# Side-chain replacements in a nanobody against ATP synthase subunit delta

The target is ATP synthase subunit delta from Bacillus thuringiensis.

Target sequence: MSNGIVAKRYAVALFKIAKEKHVLEMFEEELRLVQNVYEKNGELHSFLTQPNISKEQKKTFLANVFGSVSESILNTLYILIDNKRIDILSDIANEYVVLANEERNVADATVYSTRLLSEEEKLNIAEAFAKRTGKDAIRVKNVVDEDLLGGIKVRIGNRIYDGSLQGKLARIQRELMKNR

Starting nanobody, numbered sequentially along the chain: QVQLVESGGGLVQPGGSLRLSCAASGRTSLLFNIQAMAWFRQAPGQGLEAVATINIIRGTTYYADSVKGRFTISRDNSKNTLYLQMNSLRAEDTAVYYCAAFVRLDTFDVYWGQGTLVTVSS

All structures and binding changes described here are computed predictions, not laboratory observations.

## CDR3 and the surface around target Leu33

The first trial makes the replacement Asp106→Gly in the binder's CDR3, and the predicted grip on the target tightens greatly. Aspartate has no stable target contact and glycine only brushes target Leu33, so local contacts do not explain the gain. Elsewhere, binder Asn55 gains a backbone hydrogen bond to target Asn64, while binder Tyr62 and Asp65 settle against target Phe61 and Gln57, respectively. Removing a negative charge may suit a site that includes target Glu29 and Glu30. This variant becomes the current lead.

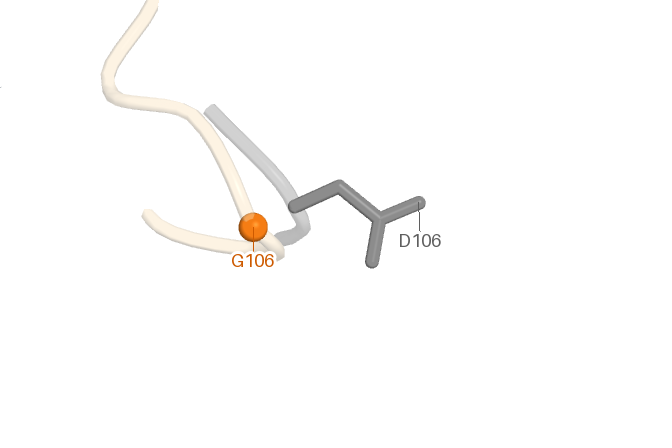
Asp106→Gly, with the old side chain in gray and the new in orange; target residues, blue in close-ups, are too distant to appear here. The close-ups each come from a single predicted structure, whose polar contacts are dashed; the text goes by what most predictions agree on, which may be fewer bonds.

For Phe108→Met, also in CDR3, the computed effect on binding is favorable. Both side chains rest on a hydrophobic patch of target Leu33, Val37 and Phe66, and Met108 adds a backbone hydrogen bond to target Asn36. A flexible chain may fit this patch more easily than a rigid ring. Met108 is carried forward.

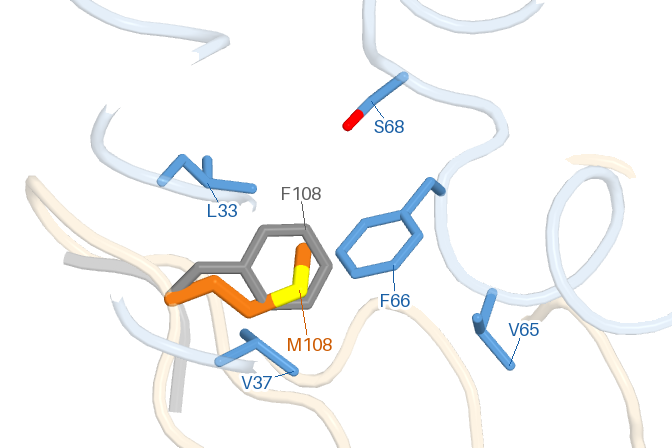
Phe108→Met with target Leu33, Val37, Val65, Phe66 and Ser68.

One would expect the Met108→Glu variant to bind far more weakly than the current lead. It cannot be placed reliably on the target, so its contacts are unknown. The likely cost is forcing a carboxylate onto the nonpolar patch that methionine covers.

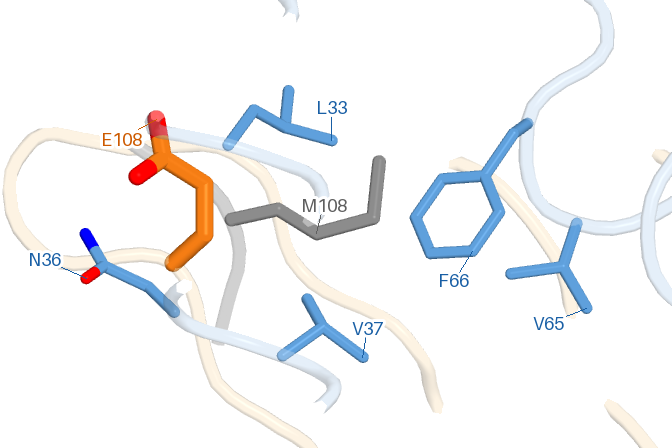
Met108→Glu with target Leu33, Asn36, Val37, Val65 and Phe66.

## CDR2 at target Asn64, and the CDR3 loop

With Thr60→Tyr in CDR2, the modelled grip loosens. Threonine hydrogen-bonds to target Asn64 through both backbone and side chain, whereas tyrosine merely grazes it. Binder Thr53 and Asn55 also lose hydrogen bonds to that residue, suggesting that the bulky ring disturbs a close-fitting polar network.

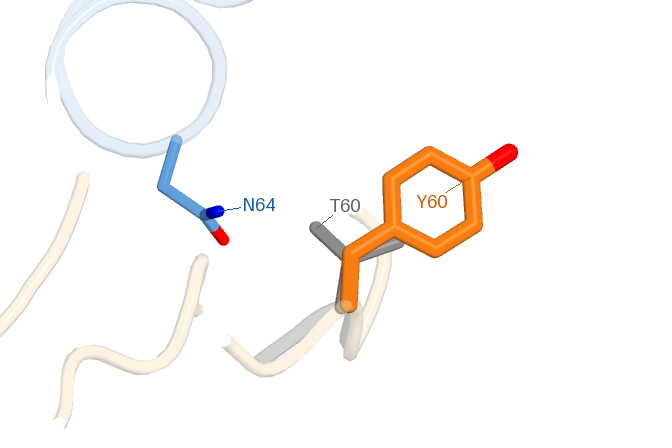
Thr60→Tyr with target Asn64.

The predicted effect of Met108→Gly is unfavorable. The backbone hydrogen bond to target Asn36 survives, but the packing against target Leu33, Val37 and Phe66 disappears. New contacts elsewhere, including a salt bridge from binder Arg104 to target Glu30, apparently cannot make up for the uncovered patch.

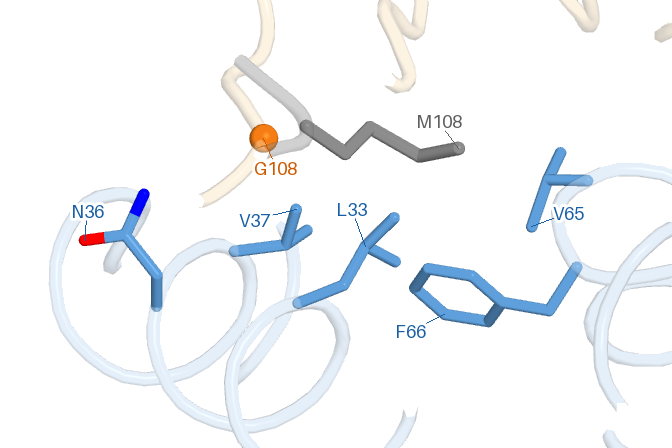
Met108→Gly with target Leu33, Asn36, Val37, Val65 and Phe66.

The CDR2 variant Thr61→Asn is expected to bind about as tightly as the current lead. Either residue only skims target Asn64, so exchanging these small polar side chains plausibly matters little. Thr61 stays.

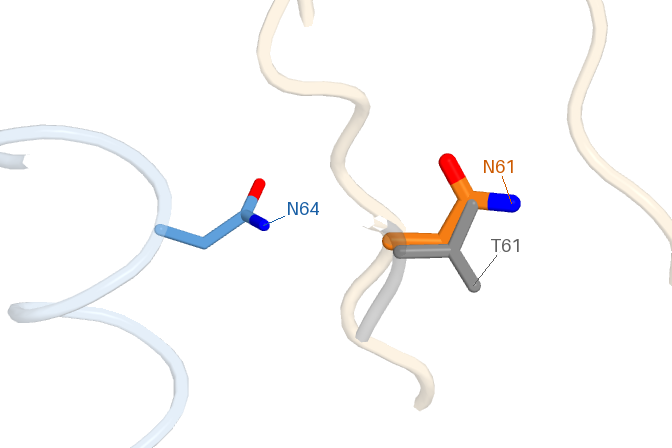
Thr61→Asn with target Asn64.

The computed grip of the CDR3 variant Arg104→His loosens sharply. Histidine still lies against target Leu33 but loses arginine's hydrogen bond to target Ser68, which binder Gln35 now engages. Binder Ala36 and Thr53 also lose their packing with target Val65. The shorter, mostly neutral ring seems a poor substitute for arginine's reach and charge.

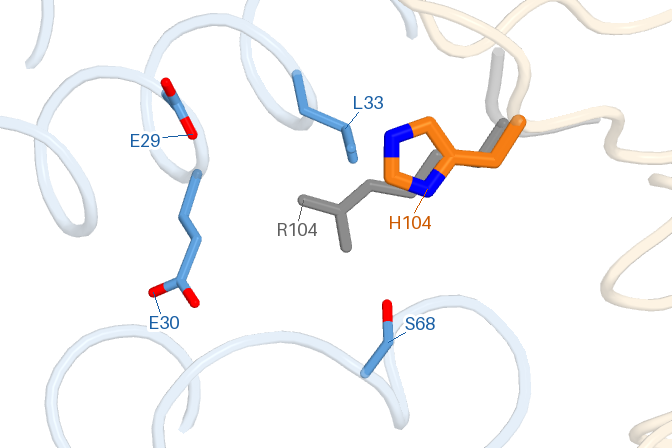
Arg104→His with target Glu29, Glu30, Leu33 and Ser68.

Thr107→Lys, further along CDR3, has an unfavorable predicted effect. Threonine lightly touches target Arg32, Leu33 and Asn36, while lysine brings its positive charge near target Lys40. Repulsion may contribute, as may the loss of hydrogen bonds from binder Thr53 and Thr60 to target Asn64.

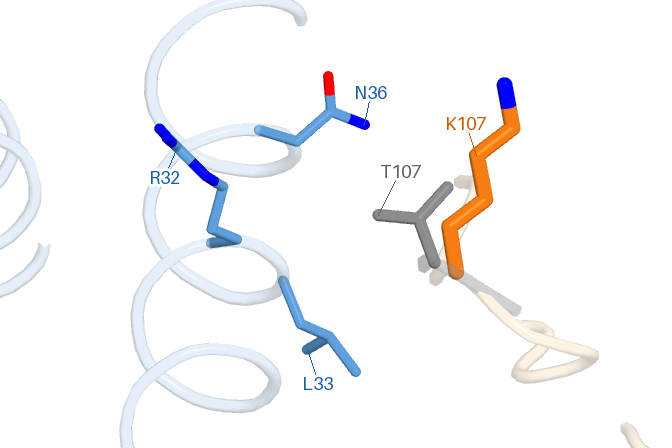
Thr107→Lys with target Arg32, Leu33 and Asn36.

One would expect Gly106→Arg to leave binding about where it is. Neither residue holds a lasting target contact in this comparison, and the current lead keeps glycine. Tolerance of so large a residue suggests that the earlier gain at this position owes more to removing aspartate than to glycine's size or flexibility.

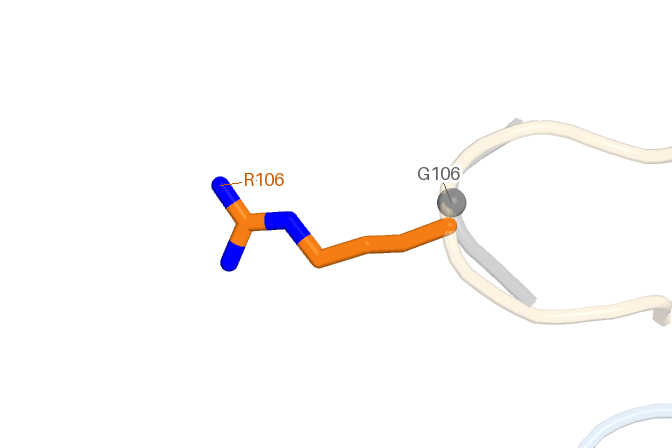
Gly106→Arg, with no target residue near enough to draw.

## CDR1 and CDR3 along target Leu33 and Ser68

With Phe32→Asp in CDR1, the predicted grip tightens. Neither residue makes a persistent contact with the target, so the contacts leave this gain unexplained. Asp32 joins Gly106 and Met108 in the current lead.

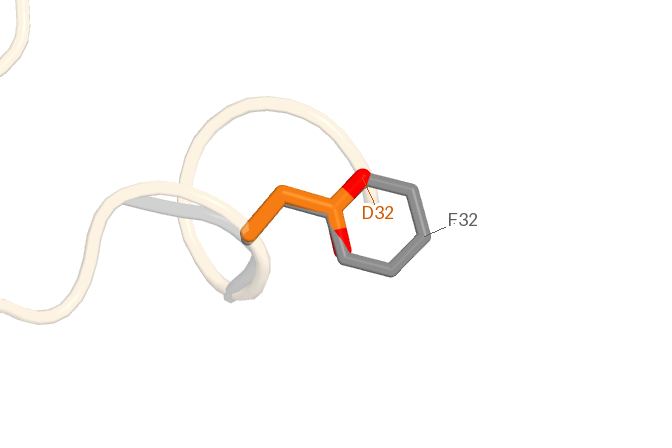
Phe32→Asp, with no target residue near enough to draw.

The modelled effect of Arg104→Lys is unfavorable. In the current lead, arginine forms a salt bridge with target Glu29, leans on target Leu33 and hydrogen-bonds to target Ser68. Lysine retains only the packing. Positive charge alone thus appears insufficient, perhaps because arginine's broad guanidinium group can serve several partners at once.

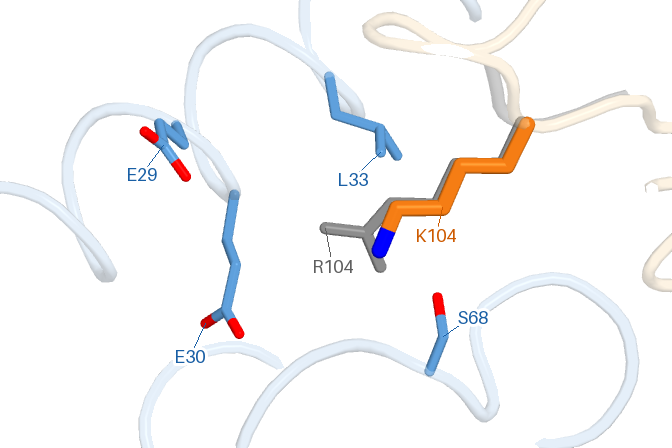
Arg104→Lys with target Glu29, Glu30, Leu33 and Ser68.

The Arg104→Leu variant is expected to bind much more weakly than the current lead. Leucine preserves the contact with target Leu33 but has no polar group for target Glu29 or Ser68. Binder Thr53 also loses its hydrogen bond to target Asn64 and its packing with target Phe61 and Val65. The larger penalty than with lysine suggests that charge helps even without a stable salt bridge.

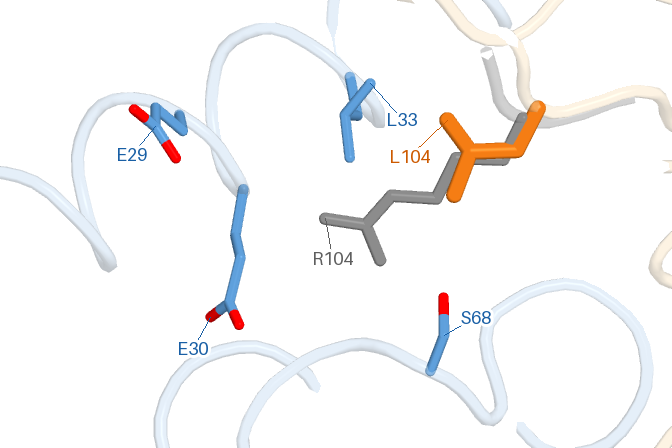
Arg104→Leu with target Glu29, Glu30, Leu33 and Ser68.

When Met108→Phe restores the starting residue, the computed grip loosens. The ring keeps all of methionine's contacts, including the backbone hydrogen bond, so that bond is unlikely to explain the preference for methionine. It also reaches target Val65, while binder Ala36 and Thr53 lose their packing there. Phenylalanine may therefore gain its extra contact by crowding its neighbors.

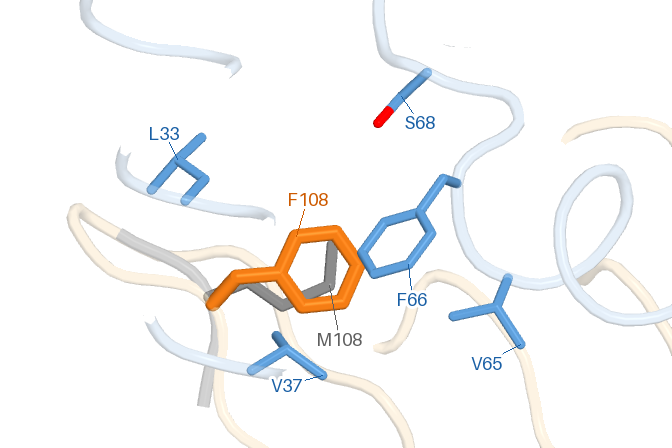
Met108→Phe with target Leu33, Val37, Val65, Phe66 and Ser68.

For Gln35→His in CDR1, the predicted effect is essentially null. Both residues just reach target Ser68. Binder Thr107 gains a hydrogen bond to target Asn36 while packing around target Val65 thins, changes that may offset each other. Gln35 is retained.

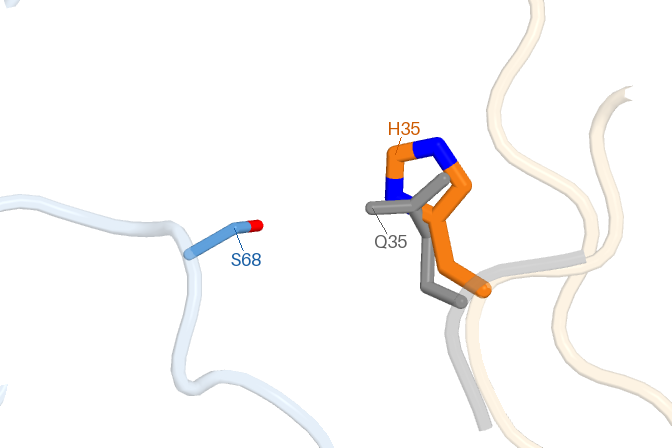
Gln35→His with target Ser68.

## The loops facing target Asn64, Asn36 and Leu33

Tried again with Asp32 in place, Thr61→Asn is expected to bind about as tightly as the current lead. Contact with target Asn64 remains marginal, consistent with a peripheral position, and the replacement is not adopted.

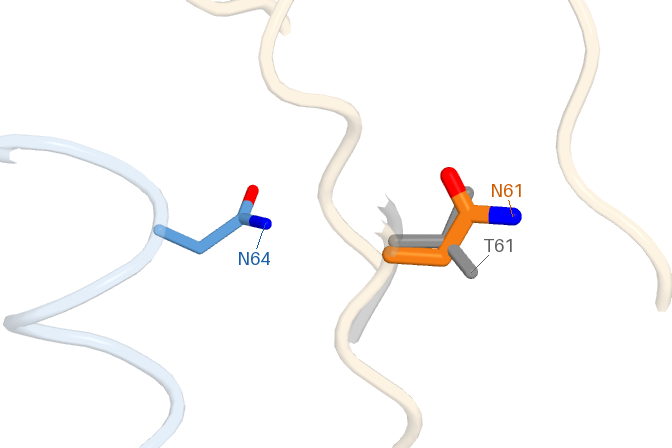
Thr61→Asn beside target Asn64.

The modelled grip of the Thr107→Asp variant loosens. Aspartate turns threonine's glancing contact with target Asn36 into packing and a hydrogen bond. However, binder Met108 loses its backbone bond to the same residue, and binder Val110 loses its packing with target Val37. The new bond seems to come at the expense of more useful contacts.

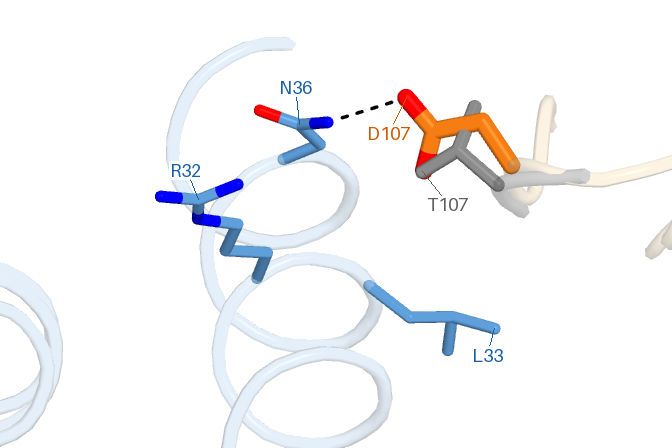
Thr107→Asp with target Arg32, Leu33 and Asn36.

The computed effect of Arg104→Thr is strongly unfavorable. Threonine still meets target Leu33, but the links to target Glu29 and Ser68 are gone. As with histidine, binder Gln35 takes up a hydrogen bond to target Ser68, which apparently cannot replace a long, charged side chain.

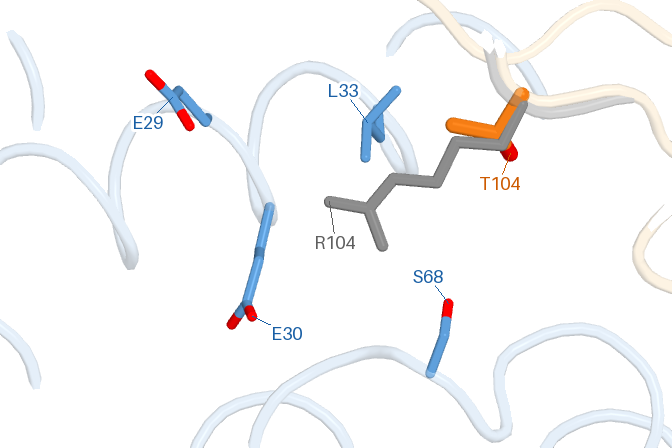
Arg104→Thr with target Glu29, Glu30, Leu33 and Ser68.

One would expect the Thr107→His variant to bind more weakly than the current lead. Histidine keeps a faint contact with target Asn36 and gives up those with target Arg32 and Leu33. Such small changes explain little, although the lysine, aspartate and histidine results together suggest a preference for a small, neutral residue.

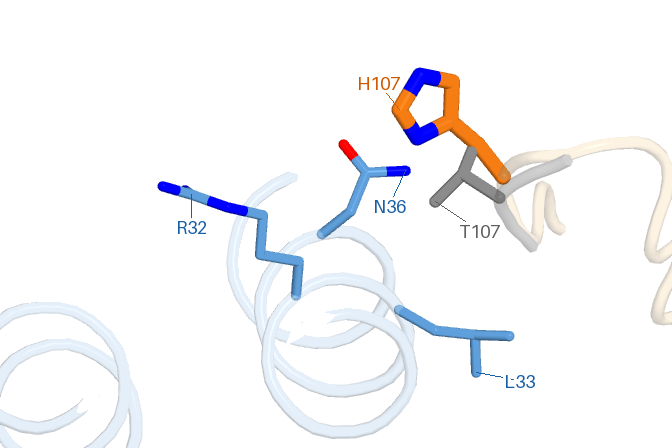
Thr107→His with target Arg32, Leu33 and Asn36.

When Met108→Glu is repeated on the current lead, the predicted grip loosens severely. Once more, no dependable bound structure emerges to compare with methionine's hydrophobic contacts. Since glycine costs less, burying a charge here is probably more harmful than leaving the patch bare.

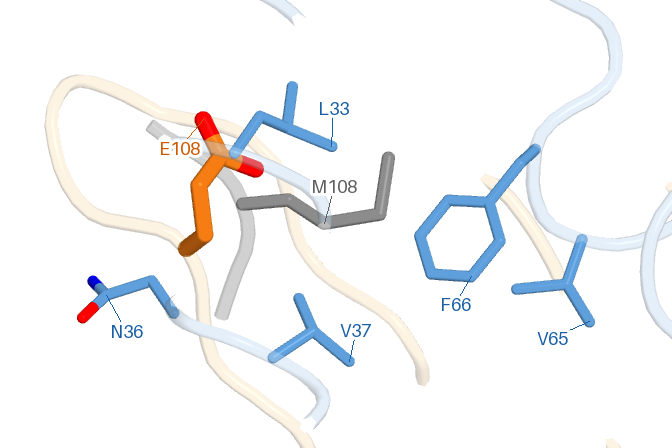
Met108→Glu beside target Leu33, Asn36, Val37, Val65 and Phe66.

## The whole interface

The best design carries Phe32→Asp/Asp106→Gly/Phe108→Met. It is predicted to bind far better than the starting nanobody, and its interface is modelled with confidence.

Final sequence: QVQLVESGGGLVQPGGSLRLSCAASGRTSLLDNIQAMAWFRQAPGQGLEAVATINIIRGTTYYADSVKGRFTISRDNSKNTLYLQMNSLRAEDTAVYYCAAFVRLGTMDVYWGQGTLVTVSS

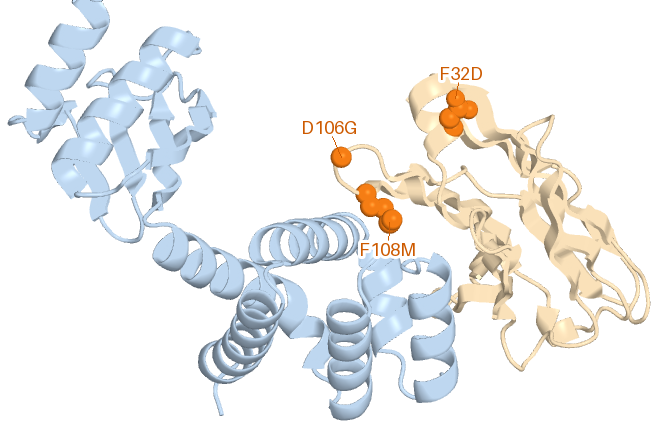
The final complex, with the target in pale blue, the binder in pale orange and the side chains that differ from the start as orange spheres.

The predictions favor a binder that covers the target's hydrophobic surface and pairs with the polar residues around it. In CDR3, that means flexible, nonpolar Met108 against target Leu33, Val37 and Phe66, and Arg104 reaching target Glu29 and Ser68, a role even lysine does not fill. Small, neutral threonine is preferred at binder position 107 and at position 60, where it joins binder Thr53 and Asn55 in bonding to target Asn64. Binder Phe40, Ala50, Tyr62, Phe102 and Trp112 supply further packing around target Leu44, Phe47, Phe61 and Val65, although no trial varies them.

At the binder's periphery, the predictions favor aspartate over phenylalanine at position 32 and glycine or arginine over aspartate at 106, while positions 35 and 61 tolerate the replacements tried. They weigh most heavily against glutamate at 108 and loss of the positive side chain at 104, and also against a bulky ring at 60 and charge or bulk at 107.